# Changing a helical minibinder against a Cytobacillus transglycosylase

The binder covered a largely nonpolar helical face of a Cytobacillus transglycosylase, rich in methionine and leucine and bordered by charged and polar residues.

Target sequence: MAFNFVVCKGCKGKFRNKNTHKPFVGYYNREPVYKHFYSCPSCNYEHVIRLYHPTTNKWYDEVMCLDLSLCMHQYNIVEYQKTLIDYEIAIEELNKANNKIKRKLGLE

Starting minibinder: QREREDEEEEEELLDEFYEFLFMLIKRKIRRLAKKNAEKKNKKNEKKLKKKFKKLLKKFLAVRRGGNYESFFLLFIAILNA

Folding the sequences together gives this model.
Amino acid sequence: MAFNFVVCKGCKGKFRNKNTHKPFVGYYNREPVYKHFYSCPSCNYEHVIRLYHPTTNKWYDEVMCLDLSLCMHQYNIVEYQKTLIDYEIAIEELNKANNKIKRKLGLE
Amino acid sequence: QREREDEEEEEELLDEFYEFLFMLIKRKIRRLAKKNAEKKNKKNEKKLKKKFKKLLKKFLAVRRGGNYESFFLLFIAILNA
């Protein structure tokens, strides 16, 4: 169902992105953070899918909403371009939220 | 430990199903958007936007709950959209 094969950033091998893990990795602003990832079976490189935390969840949900809006406006150039601007902003805000947590918790 | 491993396997399976559902939602929306563009129906496009925003809200709520009954209901809602 999902696309099963990814290229490992560490060793360039192809493998299935199964056996995901979602451990607790610390607190940020007194809320728990969970890291969702899968590992390359050959080199153990961790491929992070997302971080779960109220601030990252907010922007992740917004990105998903805007993704649907882009699909909906595929044949409406004006609304598509407006939505694309919002989508790129939401992506940047999600990146900012992820980076704040990574820096605080030493995850990268 | 056995309960922890079963819980992790169930969560992984649910995550795959939710990814599949989101893909189905996107496919349905693309098809309907194309149909509306061919008919130049702006009113129907606005109605479609409201409908799928509601569906996405349900999707996000079901994803938090992890309930198979809610999953089935969401799948039926996607088919009928």

The binder's first two helices met target residues M64, C65, L68, C71 and M72, with D61, D67, H73, Y75 and N76 nearby. All structures were models, and all binding effects were predicted from them, not measured. Each round made one or two changes to the template, the best binder up to that point.

## Round 1: K34R

Binder K34, in the first helix, lay against target Y75. When K34R was evaluated, the binder was predicted to bind about as strongly as the template. Arginine kept the contact, suggesting that either long, positive side chain suited the ring. The template stood.

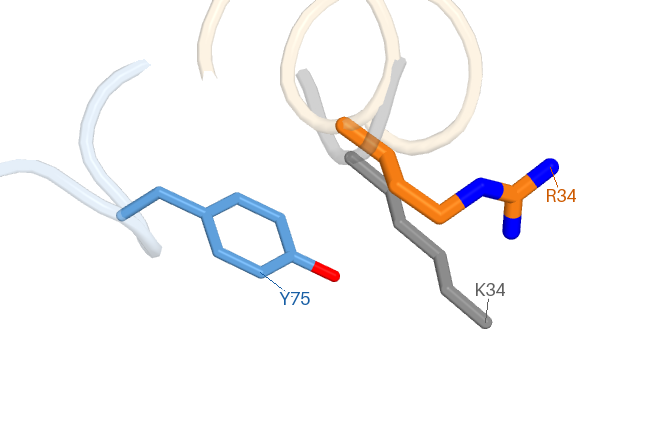
K34R beside target Y75, with the old side chain gray, the new one orange and target residues blue. Here and below, any dashes link polar atoms that lie close in one sampled model; a bond that most other predictions lack is treated as absent in the text.

## Round 2: F22L and F52M

Binder F22 touched target M64, D67 and L68, while F52, in the second helix, touched target M72. Introduced together, F22L and F52M were a predicted setback and were dropped. The variant could not be placed reliably on the target. Lost aromatic surface may have mattered, but neither change was isolated.

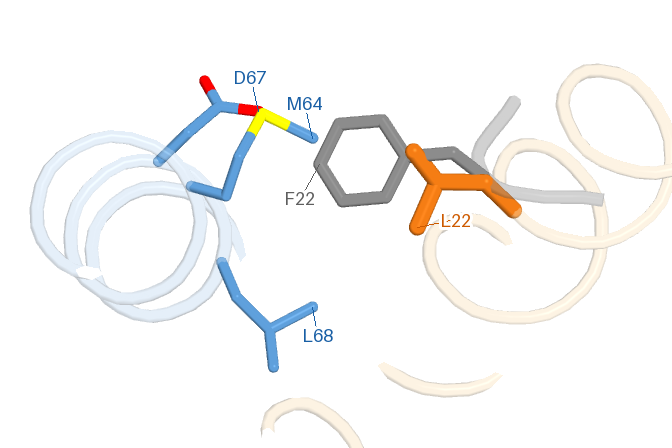
F22L with target M64, D67 and L68.

## Round 3: F22K and I29A

Binder F22 covered target M64, D67 and L68, and I29 met target L68, C71 and M72. Following F22K and I29A, the complex was predicted to be much less stable, and both were discarded. Its arrangement was uncertain. A charge on the nonpolar face was a plausible cost, though the pairing left the cause open.

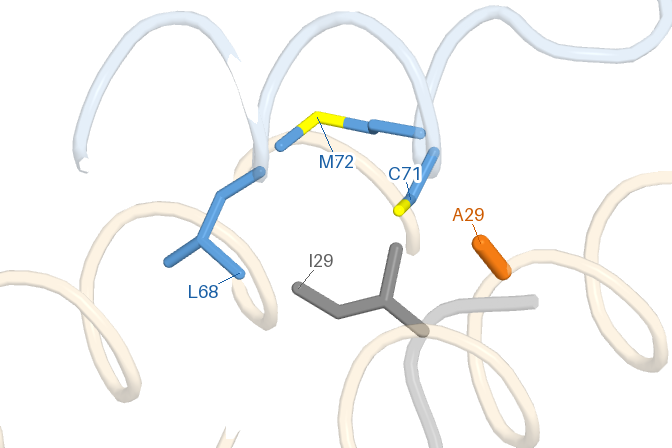
I29A with target L68, C71 and M72, the variant overlaid on the earlier design's pose.

## Round 4: A37D

Binder A37 rested against target Y75. With A37D, the binder appeared in the model to bind about as tightly. Aspartate still touched Y75, so this peripheral site seemed to tolerate a charge. The change was not kept.

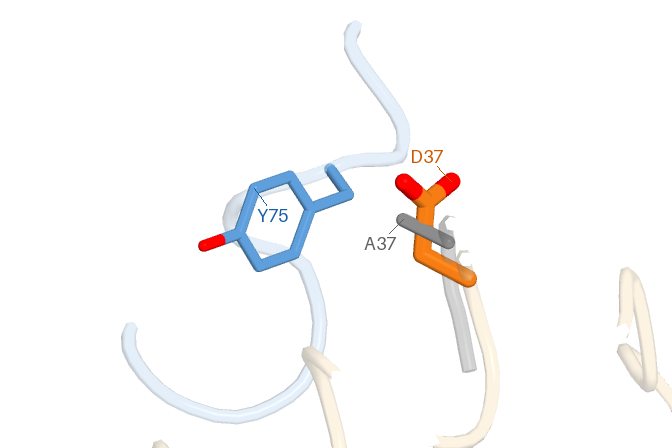
A37D beside target Y75.

## Round 5: I25W

Binder I25 contacted target L68. On evaluation, the I25W binder was expected to bind about as strongly as the template, which stayed. Tryptophan met the same leucine and reached nothing new, perhaps explaining why its bulk brought no gain.

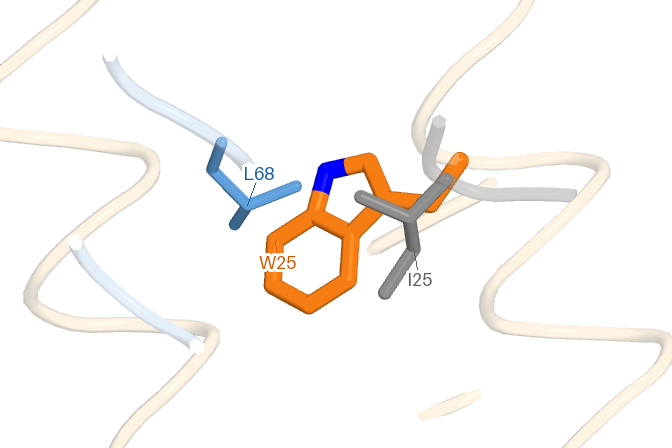
I25W beside target L68.

## Round 6: L56F

Binder L56, in the second helix, sat against target C65 and L68. Introducing L56F was a predicted improvement for binding, and the variant became the template. Phenylalanine kept those partners and added target M64, although binder L60 lost contact with that methionine. The broad ring probably covered the nonpolar patch more fully.

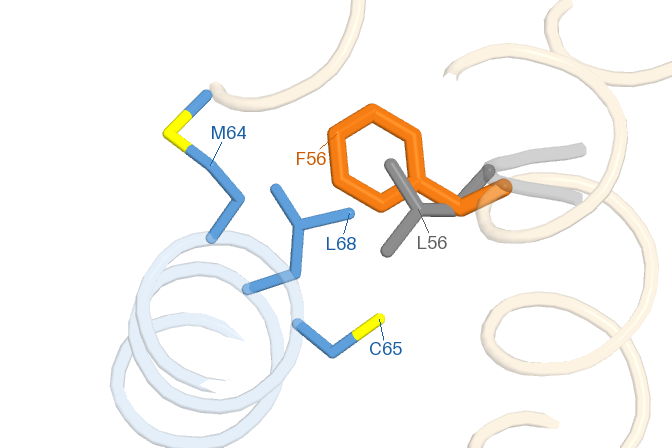
L56F with target M64, C65 and L68.

## Round 7: A37H

Binder A37 offered only a methyl group to target Y75. Following A37H, the modelled complex was more stable, and the change was carried forward. Histidine also lay against Y75, plausibly giving a ring-to-ring contact that neither alanine nor aspartate could. Elsewhere, binder D15 gained a salt bridge to target K22.

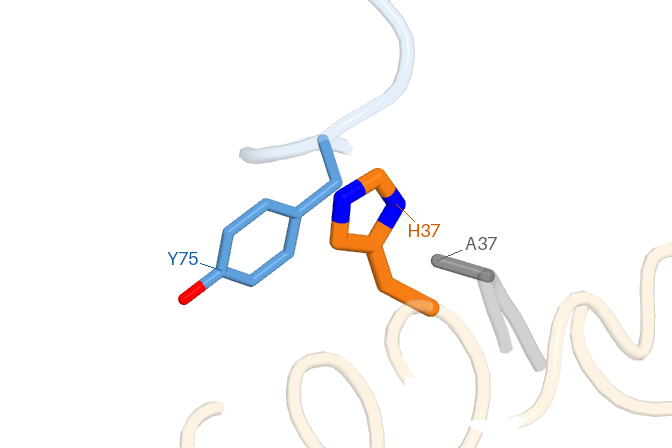
A37H beside target Y75.

## Round 8: F20Y

Binder F20 had touched target M1 at the start but had no lasting partner in this template. With F20Y, the binder was predicted to bind far less tightly, so phenylalanine stayed. Tyrosine found no consistent partner either, and the contacts did not explain the loss.

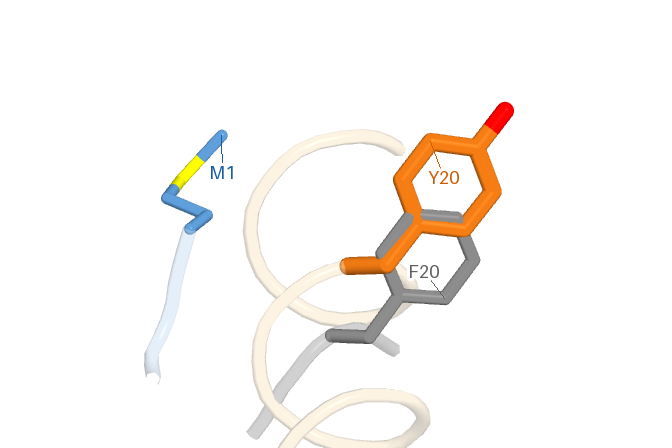
F20Y shown with target M1.

## Round 9: K26N

Binder K26 lay along target D67, L68 and C71 and formed a salt bridge with D67. Once evaluated, the K26N binder was predicted to bind much more weakly than the template and was set aside. Asparagine touched only L68. Short and neutral, it apparently replaced neither lysine's reach nor its charge.

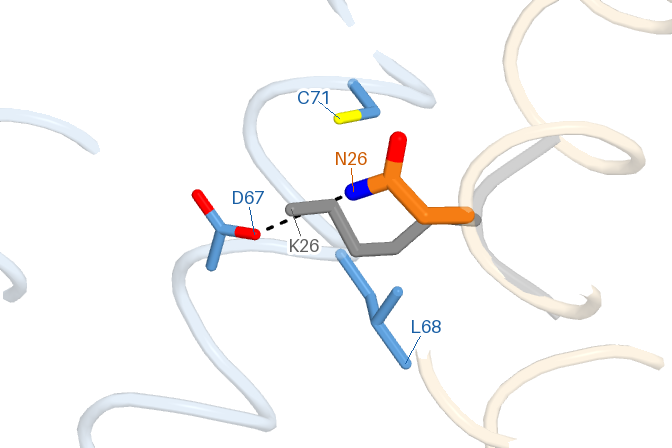
K26N with target D67, L68 and C71.

## Round 10: K26I and K34V

Binder K26 paired with target D67 and touched L68 and C71, while K34 leaned on target Y75. Together, K26I and K34V were a large predicted setback and were not retained. No dependable binding geometry emerged. Losing the salt bridge would fit round 9, but K34V could also have contributed.

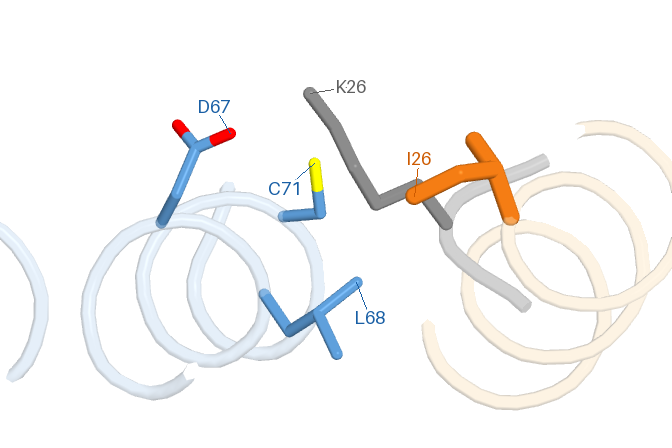
K26I with target D67, L68 and C71.

## Round 11: F22H

In this template, binder F22 touched target M64 and L68. Following F22H, the complex was computed to be less stable, and the template stood. Histidine kept both partners, added D67 and hydrogen-bonded to the M64 backbone, while binder F56 lost M64. A smaller, polar ring probably suited this greasy surface less well, despite its added contacts.

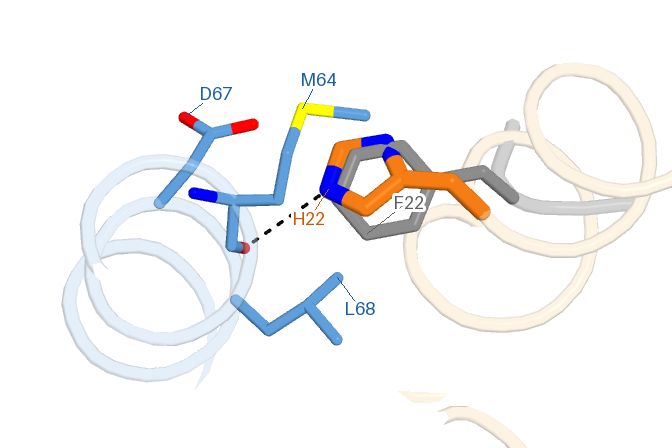
F22H with target M64, D67 and L68.

## Round 12: E16F and F22M

Binder E16 touched target F3, and F22 met target M64 and L68. With E16F and F22M, the modelled binder appeared to bind far less tightly, and both were dropped. F16 touched target M1 instead, M22 kept only M64, and salt bridges to target K22 and D61 were lost. This fitted a preference for phenylalanine at binder position 22, without isolating it.

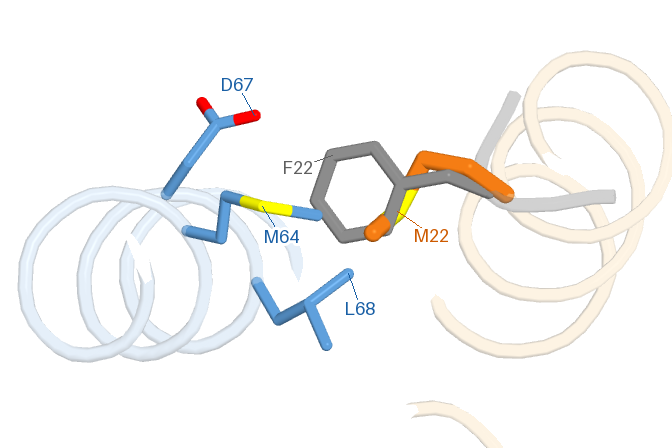
F22M with target M64, D67 and L68.

## Round 13: R63E

Binder R63 formed a salt bridge with target D61 but sat near the like-charged target R50. When evaluated, the R63E binder was predicted to bind more weakly than the template, so arginine remained. Glutamate paired with R50 and hydrogen-bonded to target Y52. Giving up D61 for these may have been a poor trade, though the contacts alone did not settle it.

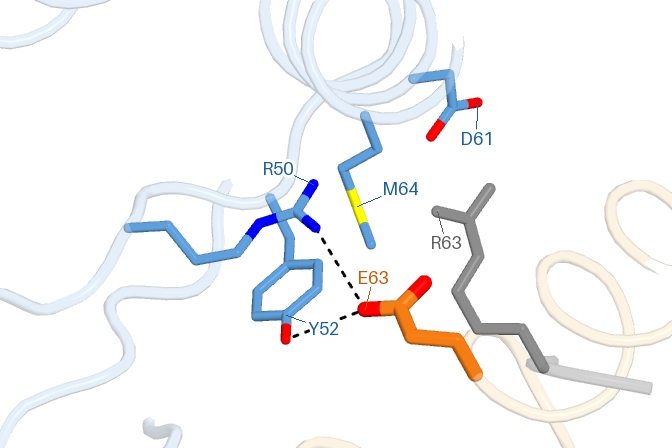
R63E with target R50, Y52, D61 and M64.

## Round 14: I29A and L74M

Binder I29 touched target L68, C71 and M72, whereas L74, in the third helix, made no persistent target contact. Introduced together, I29A and L74M were a predicted improvement and gave the new template. Alanine only grazed the old partners, and M74 remained off the interface, but binder F52 gained contact with target L68 and M72.

The smaller side chain may have let the second helix settle closer, although neither change could be credited alone. I29A had also appeared in round 3, so this result pointed toward F22K as the likelier liability there.

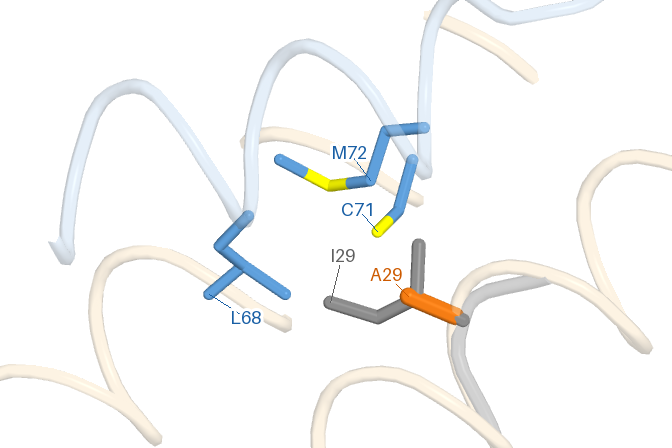
I29A with target L68, C71 and M72.

## Round 15: E8K and E19P

Binder E8 brushed target H21, and E19 had no regular partner. Following E8K and E19P, the predicted complex was much less stable, and neither was kept. Neither new residue held a target contact, and binder D15 lost its salt bridge to target K22. Proline may have distorted the first helix, though the charge reversal could also have mattered.

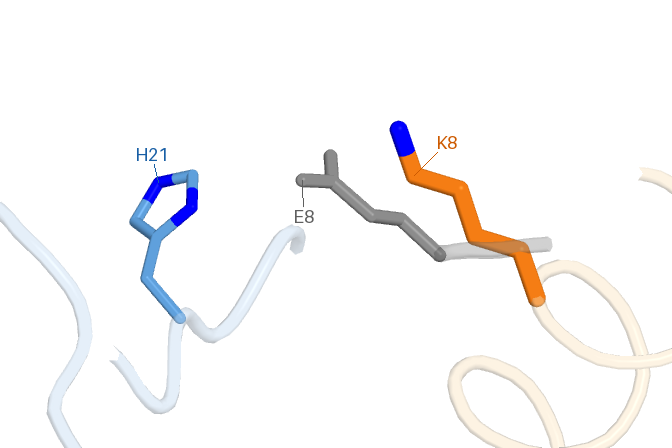
E8K shown with target H21.

## Round 16: E45Y and F52V

Binder E45 hydrogen-bonded to target H73 and N76, and F52 touched target L68 and M72. With E45Y and F52V, the binder was expected to bind about as tightly, leaving the template in place. Tyrosine lay against H73 and N76 and kept the H73 hydrogen bond, while valine retained both nonpolar partners. Both sites seemed tolerant, unless opposing effects cancelled.

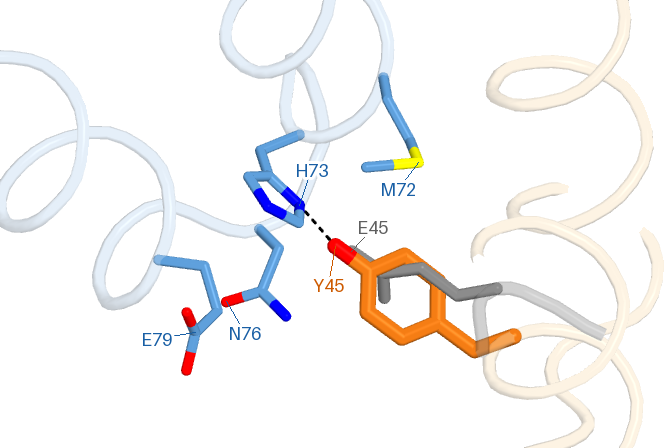
E45Y with target M72, H73, N76 and E79.

## Round 17: E5L and L48M

Binder E5 had no stable partner, and L48 only skimmed target M72. Evaluated with E5L and L48M, the binder was predicted to bind about as strongly as the template, and neither was adopted. L5 stayed clear of the target. M48 met M72 more fully, but binder E45 lost its hydrogen bond to target H73, possibly offsetting that gain.

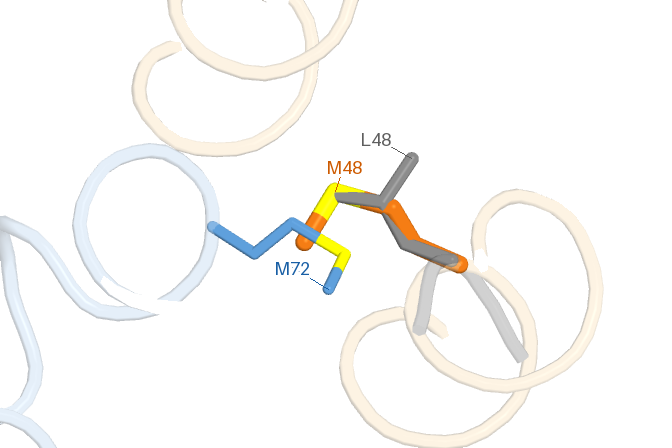
L48M beside target M72.

## What this target wants from a binder

The best design came from round 14 and carried I29A, A37H, L56F and L74M. It was predicted to bind far better than the starting binder, with a confidently modelled interface.

Final sequence: QREREDEEEEEELLDEFYEFLFMLIKRKARRLAKKNHEKKNKKNEKKLKKKFKKLFKKFLAVRRGGNYESFFLMFIAILNA

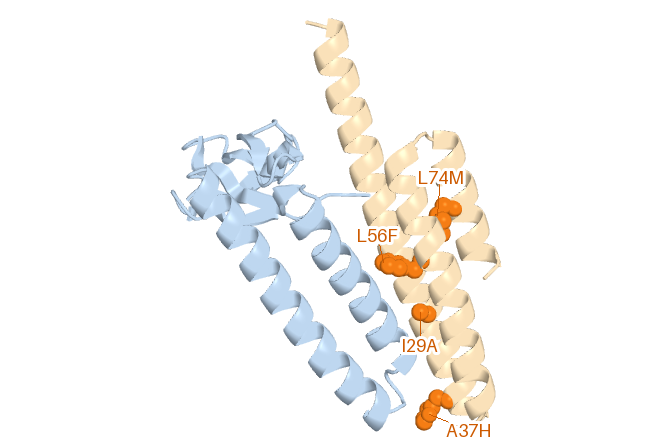
The final complex, with the target pale blue, the binder pale orange and side chains differing from the start as orange spheres.

The predictions favored nonpolar coverage of target M64, C65, L68 and M72, carried by binder F22, I25, F52, F56 and F59. Phenylalanine was preferred at positions 22 and 56, while position 25 accepted extra bulk without benefit. Alanine suited position 29, at least alongside M74.

Around that patch, they favored lysine at binder position 26 for target D67, histidine at 37 against target Y75, and lysine or arginine at 34. Binder E11 and D15 paired with target K22, and E45 and K49 hydrogen-bonded to target H73.

The predictions argued against polar replacements for binder F22, loss of the long, positive K26, charge reversal at R63 and, less certainly, proline within the first helix. They also favored keeping binder F20, although it made no lasting contact with the target.